A nanobody against mouse fetuin-A

The target was a cystatin domain of mouse alpha-2-HS-glycoprotein (fetuin-A): KLCPRCPLLTPFNDTNVVHTVNTALAAFNTQNNGTYFKLVEISRAQNVPLPVSTLVEFVIAATDCTAKEVTDPAKCNLLAEKQHGFCKANLMHNLGGEEVSVACKLF

The starting binder was a nanobody: QLQLVESGGGLVQAGGSMRLSCAASGTLIGYIMGWHRQAPGKQRELVAKILGDLTYYDDSVKGRFTISRDNTKNTVYLQMNSLKVEDTAVYYCAARKLGFDSERYWGQGTQVTVSS

Predicted complex (target, then binder):
């Protein structure tokens, strides 16, 4: 049965979902100015038709890189013993382009 | 509410192996899953945890224990090799939902007894 609060979820490999997660994480890393965080997993994703937007929830973890120094994210290793985070993000499409909002709680 | 049920415990001789399972009533996505243990007269302690594919182990079990998960079966495993008498304890599965309002859930525990 359908969950009343769980609309049909968008596949995590959906182009809008992947773009939204990448855009939101980049914004968080830029604003954070410290440890560079990488995606661990996407936990929820939904494309919304009105207003046109993509909602995502995802888990991040600290790496051995700092945001200012990272040149090749592929070489940054996730650290199990350091901070983890949970993020909610929304990417909205409007006439002026894309607008992303992201909020993360670190643990 | 996530319900956790451990299985696979029992009696094993030192040097032996045992695999514990923890079946969850729902998705493991978005949770830190872990195994804790409590030996008689001791405080409950973290043994291992897993978030996605990212794993952590207490120094006392590194190289001997492996935590893993199967999201299609909503099950977490603890493979225990080279068991020692000091590994004797009740082993508890734990889950912590990551979110702005996080909650922690525990199983009822399974006894592991390592005999010399």
């Amino acid at each position: 049965k359908l969950c009343p609060r769980c609309p049909l979820l968008t596949p995590f490999n959906d182009t809008n979902v992947v773009h939204t997660v990448n855009t939101a994480l980049a914004a968080f890393n830029t604003q954070n100015n410290g440890t560079y965080f990488k995606l661990v997993e996407i936990s929820r994703a939904q494309n919304v038709p009105l207003p046109v937007s993509t909602l995502v929830e995802f888990v991040i973890a600290a790496t051995d890189c700092t945001a200012k120094e990272v040149t090749d994210p592929a070489k940054c290793n996730l650290l199990a013993e350091k901070q983890h985070g949970f993020c909610k993000a929304n990417l909205m499409h409007n006439l002026g382009g894309e607008e992303v909002s992201v909020a993360c709680k670190l643990f | 509410q996530l319900q956790l049920v451990e299985s696979g415990g029992g009696l094993v001789q030192a040097g032996g192996s045992m695999r514990l399972s923890c079946a969850a009533s729902g998705t493991l996505i978005g949770y830190i899953m872990g195994w804790h243990r409590q030996a008689p007269g001791k405080q409950r302690e973290l043994v291992a945890k897993i978030l996605g594919d990212l794993t952590y182990y207490d120094d006392s079990v590194k190289g001997r224990f492996t935590i893993s998960r199967d999201n299609t079966k909503n099950t977490v495993y603890l493979q225990m090799n080279s068991l020692k008498v000091e590994d004797t304890a009740v082993y508890y599965c734990a889950a912590r939902k990551l979110g702005f309002d996080s909650e922690r859930y525990w199983g009822q525990g399974t006894q592991v007894t390592v005999s010399s």

Residues are numbered sequentially along each chain, without an antibody numbering scheme. The site lay mostly on the target's strands, where nonpolar Val40, Val59, Phe86 and Phe107 mingled with polar Glu41, Ser43, His84, Lys88 and Lys105, and it took in a loop from Leu78 to Glu81. All structures and binding effects here were computed, and only experiments could confirm them.

The first mutant changed the binder's glycine 52 in CDR2 and leucine 98 in CDR3 both to tryptophan, and scored below the starting design. Neither molecule could be placed reliably on the target, so no contacts explained the decline. The starting design remained the running best.

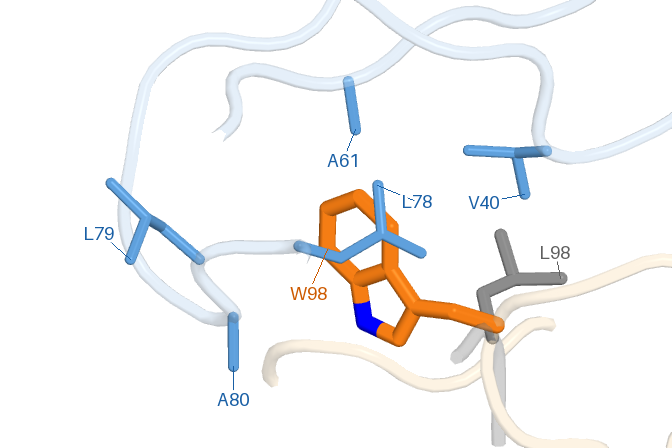
Leucine 98 to tryptophan, with the old binder laid onto the new pose, the old side chain gray, the new one orange, and target Val40, Ala61 and Leu78 to Ala80 blue. Throughout, dashed lines are the polar contacts of just the one model drawn; the discussion ignores those that don't recur across predictions.

Glycine 52 to alanine, with glycine 99 to serine in CDR3, scored above the starting design and became the running best. A credible pose emerged, in which Ala52 rested against target Glu41 and Ser99 grazed target Phe86, Lys105 and Phe107. Replacing flexible glycines may have steadied the loops, though neither substitution was tested alone.

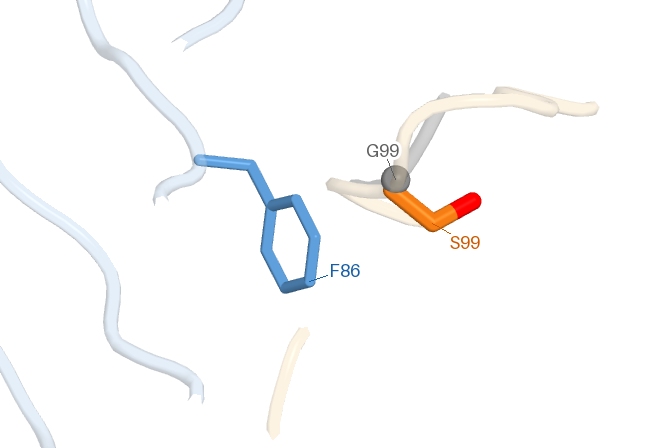
Glycine 99 to serine, with target Phe86.

Phenylalanine 100 to glutamine, in CDR3, scored far below the running best. Phe100 had lain against target Phe86, Lys88, Ala103, Cys104 and Lys105, with a backbone hydrogen bond to Lys105, whereas the mutant had no dependable pose. An aromatic ring suits a surface made of another ring and the hydrocarbon stems of lysines, and a flexible amide probably could not replace it.

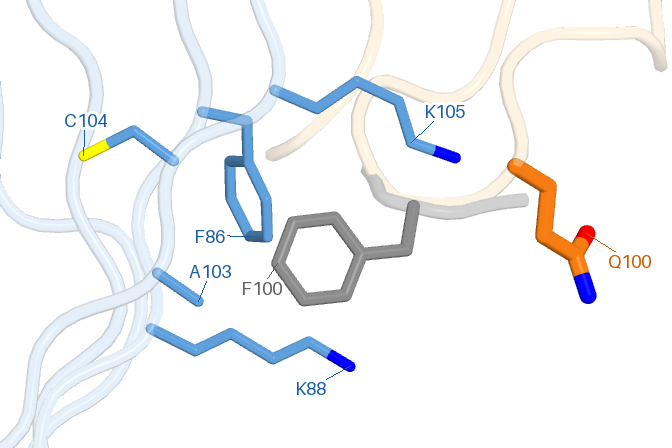
Phenylalanine 100 to glutamine, with target Phe86, Lys88 and Ala103 to Lys105.

A mutant pairing isoleucine 32 to threonine in CDR1 with alanine 52 to histidine scored about level with the running best and was not kept. Thr32 only brushed target His84, where isoleucine had packed, and His52 met target Val40 instead of Glu41. Binder Ile29 also lost its contact with target Ser43, and binder Arg69 its salt bridge to Glu41. The new Val40 contact may have offset these losses.

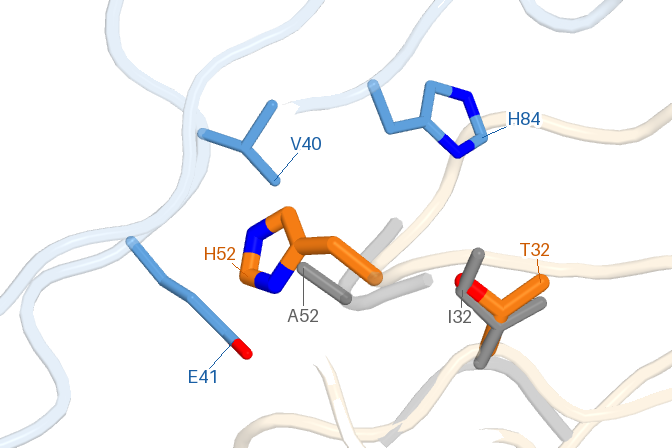
Alanine 52 to histidine and isoleucine 32 to threonine, with target Val40, Glu41 and His84.

With alanine 52 to asparagine and serine 99 to isoleucine, the binder scored far below the running best. Its placement became uncertain, and with it the contacts at target Glu41 and around Phe86. Since the larger histidine had been tolerated at 52, crowding by a branched isoleucine beside binder Phe100 was a plausible cause, but the asparagine could not be excluded.

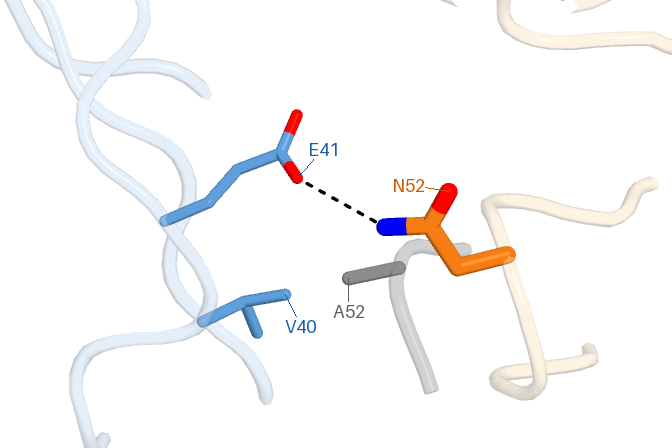
Alanine 52 to asparagine, with target Val40 and Glu41.

Leucine 51 to histidine and leucine 54 to methionine, both in CDR2, together scored far below the running best. Leu51 had nestled against target Val40, Val59 and His84, and Leu54 against target Leu78, but no convincing pose remained. A polar ring may have been a poor partner for the two valines, although the methionine could also have contributed.

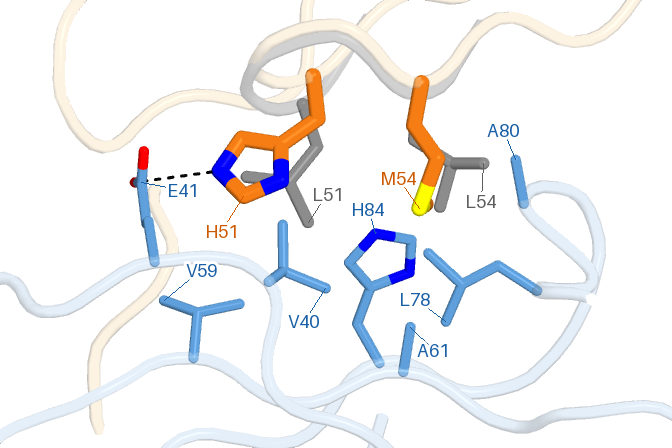
Leucine 51 to histidine and leucine 54 to methionine, with target residues including Val40, Val59, Leu78 and His84.

The next mutant, leucine 54 to tryptophan with tyrosine 56 to histidine, scored far below the running best. These CDR2 positions had met the target's loop at Leu78 and Glu81, respectively, and the mutant found no settled orientation. Either added bulk at 54 or a smaller ring at 56 might have spoiled the fit.

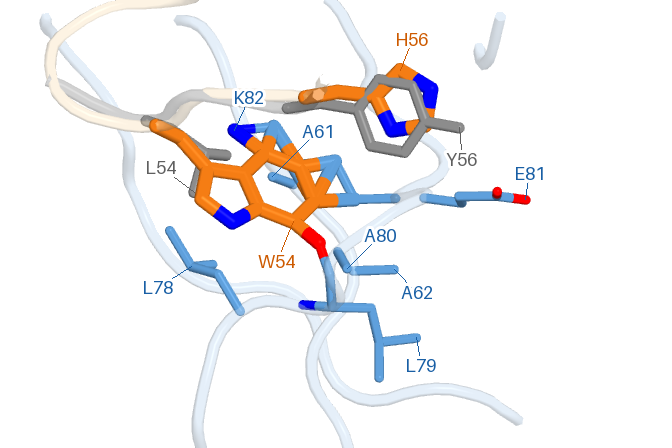
Leucine 54 to tryptophan and tyrosine 56 to histidine, with target Ala61, Ala62 and Leu78 to Lys82.

On its own, leucine 51 to phenylalanine scored far below the running best. Leucine's contacts with target Val40, Val59 and His84 gave way to an ill-defined complex. Because phenylalanine is also hydrophobic, the result suggested that this patch selected for size and shape as well.

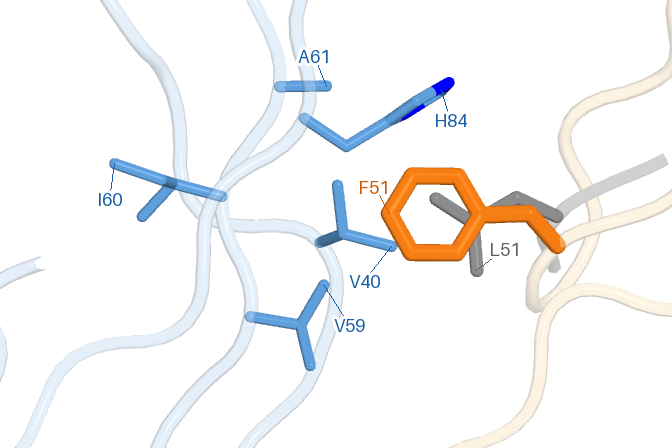
Leucine 51 to phenylalanine, with target Val40, Val59 to Ala61 and His84.

Lysine 49 to tyrosine in CDR2, combined with phenylalanine 100 to valine, scored far below the running best. Lys49 had only skimmed target Ala80 and His84, while Phe100 had packed broadly, and the mutant could not be placed with confidence. Valine was probably too short to cover the ring's footprint, though the tyrosine's share was unknown.

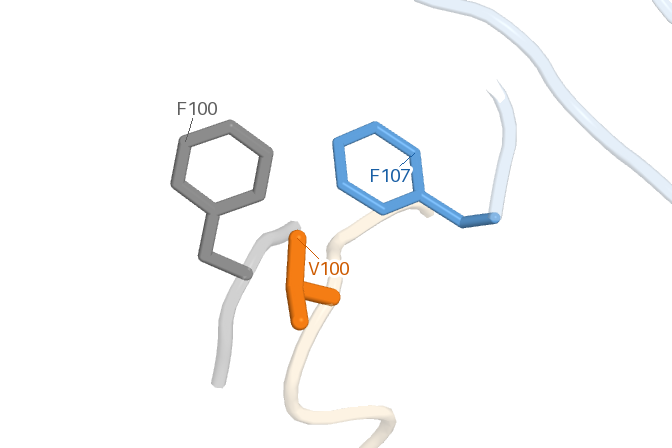
Phenylalanine 100 to valine, with target Phe107 and the old binder laid onto the new pose.

Changing arginine 96 to valine and phenylalanine 100 to histidine, both in CDR3, gave a mutant that scored far below the running best. Arg96 had leaned on target Phe107 and Phe100 on the patch around Phe86, and again no reliable pose survived. Histidine's smaller, more polar ring may have been inadequate, but its effect was not isolated.

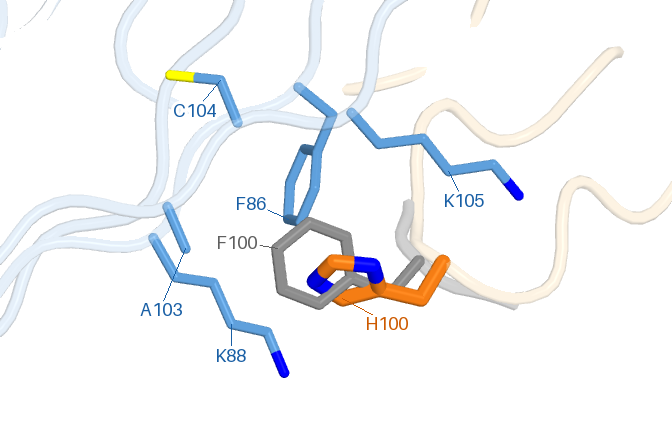
Phenylalanine 100 to histidine, with target Phe86, Lys88 and Ala103 to Lys105.

Arginine 104 to glutamate, in CDR3, scored above the running best and was carried forward. Neither side chain made a lasting contact with the target. The charge reversal might have suited the site's lysines at a distance or altered the loop's shape, but the contacts gave no answer.

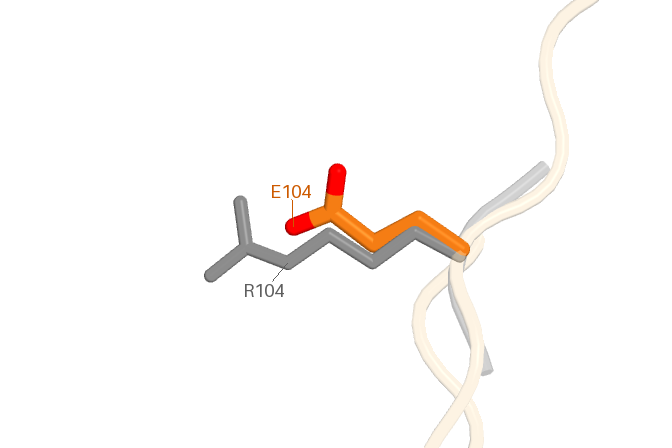
Arginine 104 to glutamate, with no target residue near enough to draw.

Methionine 33 to valine in CDR1, together with arginine 96 to leucine, scored above the running best, and both were kept. Position 33 had no steady target contact before or after, and Leu96 touched target Phe107 more lightly than arginine had. Elsewhere, binder Leu54 gained packing against target Ala80, and binder Ser99 against target Phe86, hinting at an indirect benefit from resettled loops.

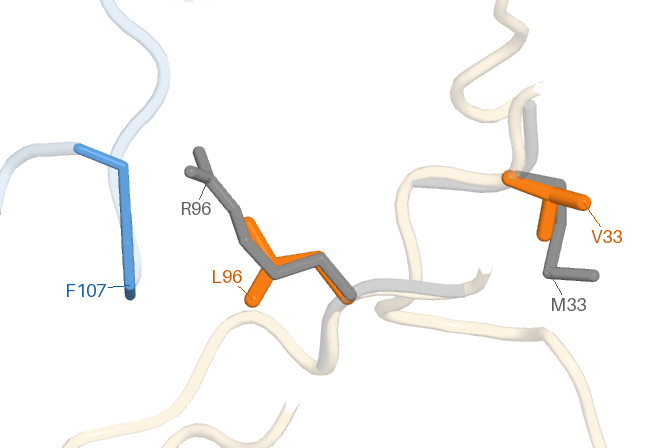
Arginine 96 to leucine and methionine 33 to valine, with target Phe107.

A mutant carrying isoleucine 32 to serine and phenylalanine 100 to asparagine scored below the running best. Ser32 lost contact with target His84, and Asn100 kept only the packing on target Phe86 and the backbone hydrogen bond to Lys105. Binder Ile29 gained a contact with target Glu41, apparently too little to make up for two smaller, polar side chains.

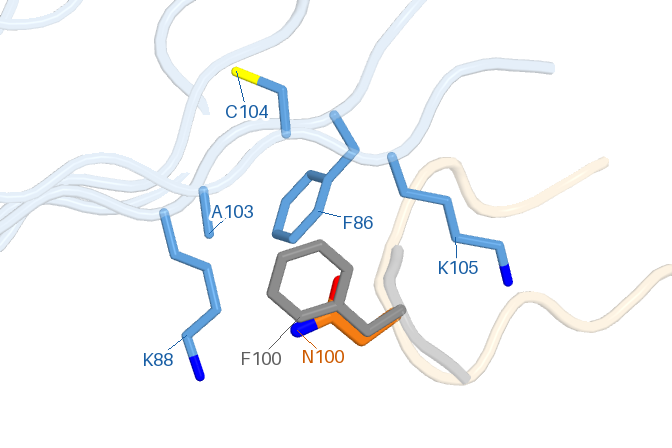
Phenylalanine 100 to asparagine, with target Phe86, Lys88 and Ala103 to Lys105.

Isoleucine 32 to leucine, with aspartate 53 to glutamate in CDR2, scored above the running best and replaced it. Leu32 met target His84 more faintly than isoleucine had, position 53 still had no steady partner, and binder Ser99 lost its packing on target Phe86. The contacts did not account for the gain.

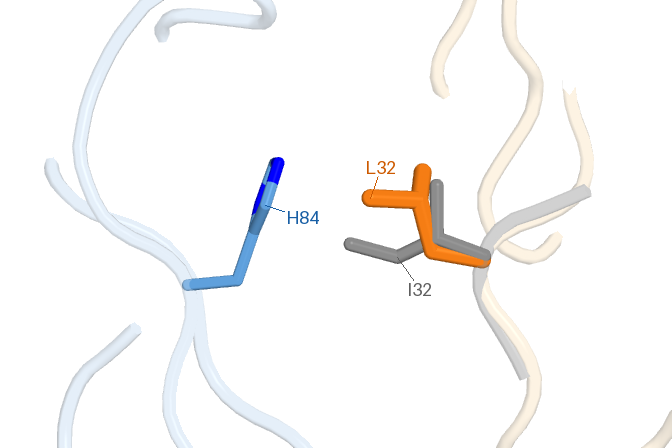
Isoleucine 32 to leucine, with target His84.

Glutamate 103 to arginine, in CDR3, scored about the same as the running best and was not adopted. Neither residue engaged the target steadily. Binder Leu54 picked up target Leu79 and binder Ser99 regained target Phe86, so added contacts did not necessarily mean stronger predicted binding.

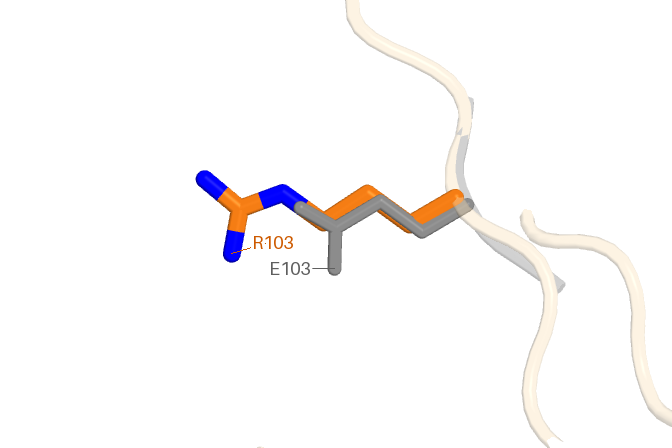
Glutamate 103 to arginine, with no target residue near enough to draw.

The best design overall carried the new residues Leu32, Val33, Ala52, Glu53, Leu96, Ser99 and Glu104. It scored far above the starting design, and its interface was predicted with moderate confidence.

Its sequence was: QLQLVESGGGLVQAGGSMRLSCAASGTLIGYLVGWHRQAPGKQRELVAKILAELTYYDDSVKGRFTISRDNTKNTVYLQMNSLKVEDTAVYYCAALKLSFDSEEYWGQGTQVTVSS

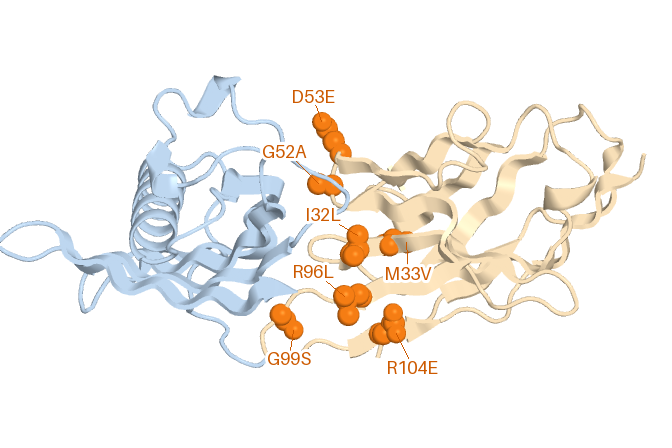
The final complex, with the target pale blue, the binder pale orange and side chains that differ from the start as orange spheres.

The predictions favored a binder with two hydrophobic anchors: phenylalanine at 100, spread over the target's Phe86 patch with a backbone hydrogen bond to Lys105, and leucine at 51, fitted against target Val40, Val59 and His84. Around them, the binder's aliphatic Leu54 and aromatic Tyr56 met the target's loop, while its Leu98 and Ser102 covered target Phe107. Target Glu41 was held by packing from binder Ile29 and Ala52, a backbone hydrogen bond from Gly30 and a salt bridge from framework Arg69, although none of these supporting residues was tested singly.

The predictions also favored small replacements for the glycines at 52 and 99, taken as a pair, and glutamate over arginine at 104. They disfavored smaller or more polar residues at 100, rings at 51, and the paired substitutions that disturbed 54 and 56. Once a pose had formed, every predicted gain came from the margins of the interface or beyond, with both anchors left intact.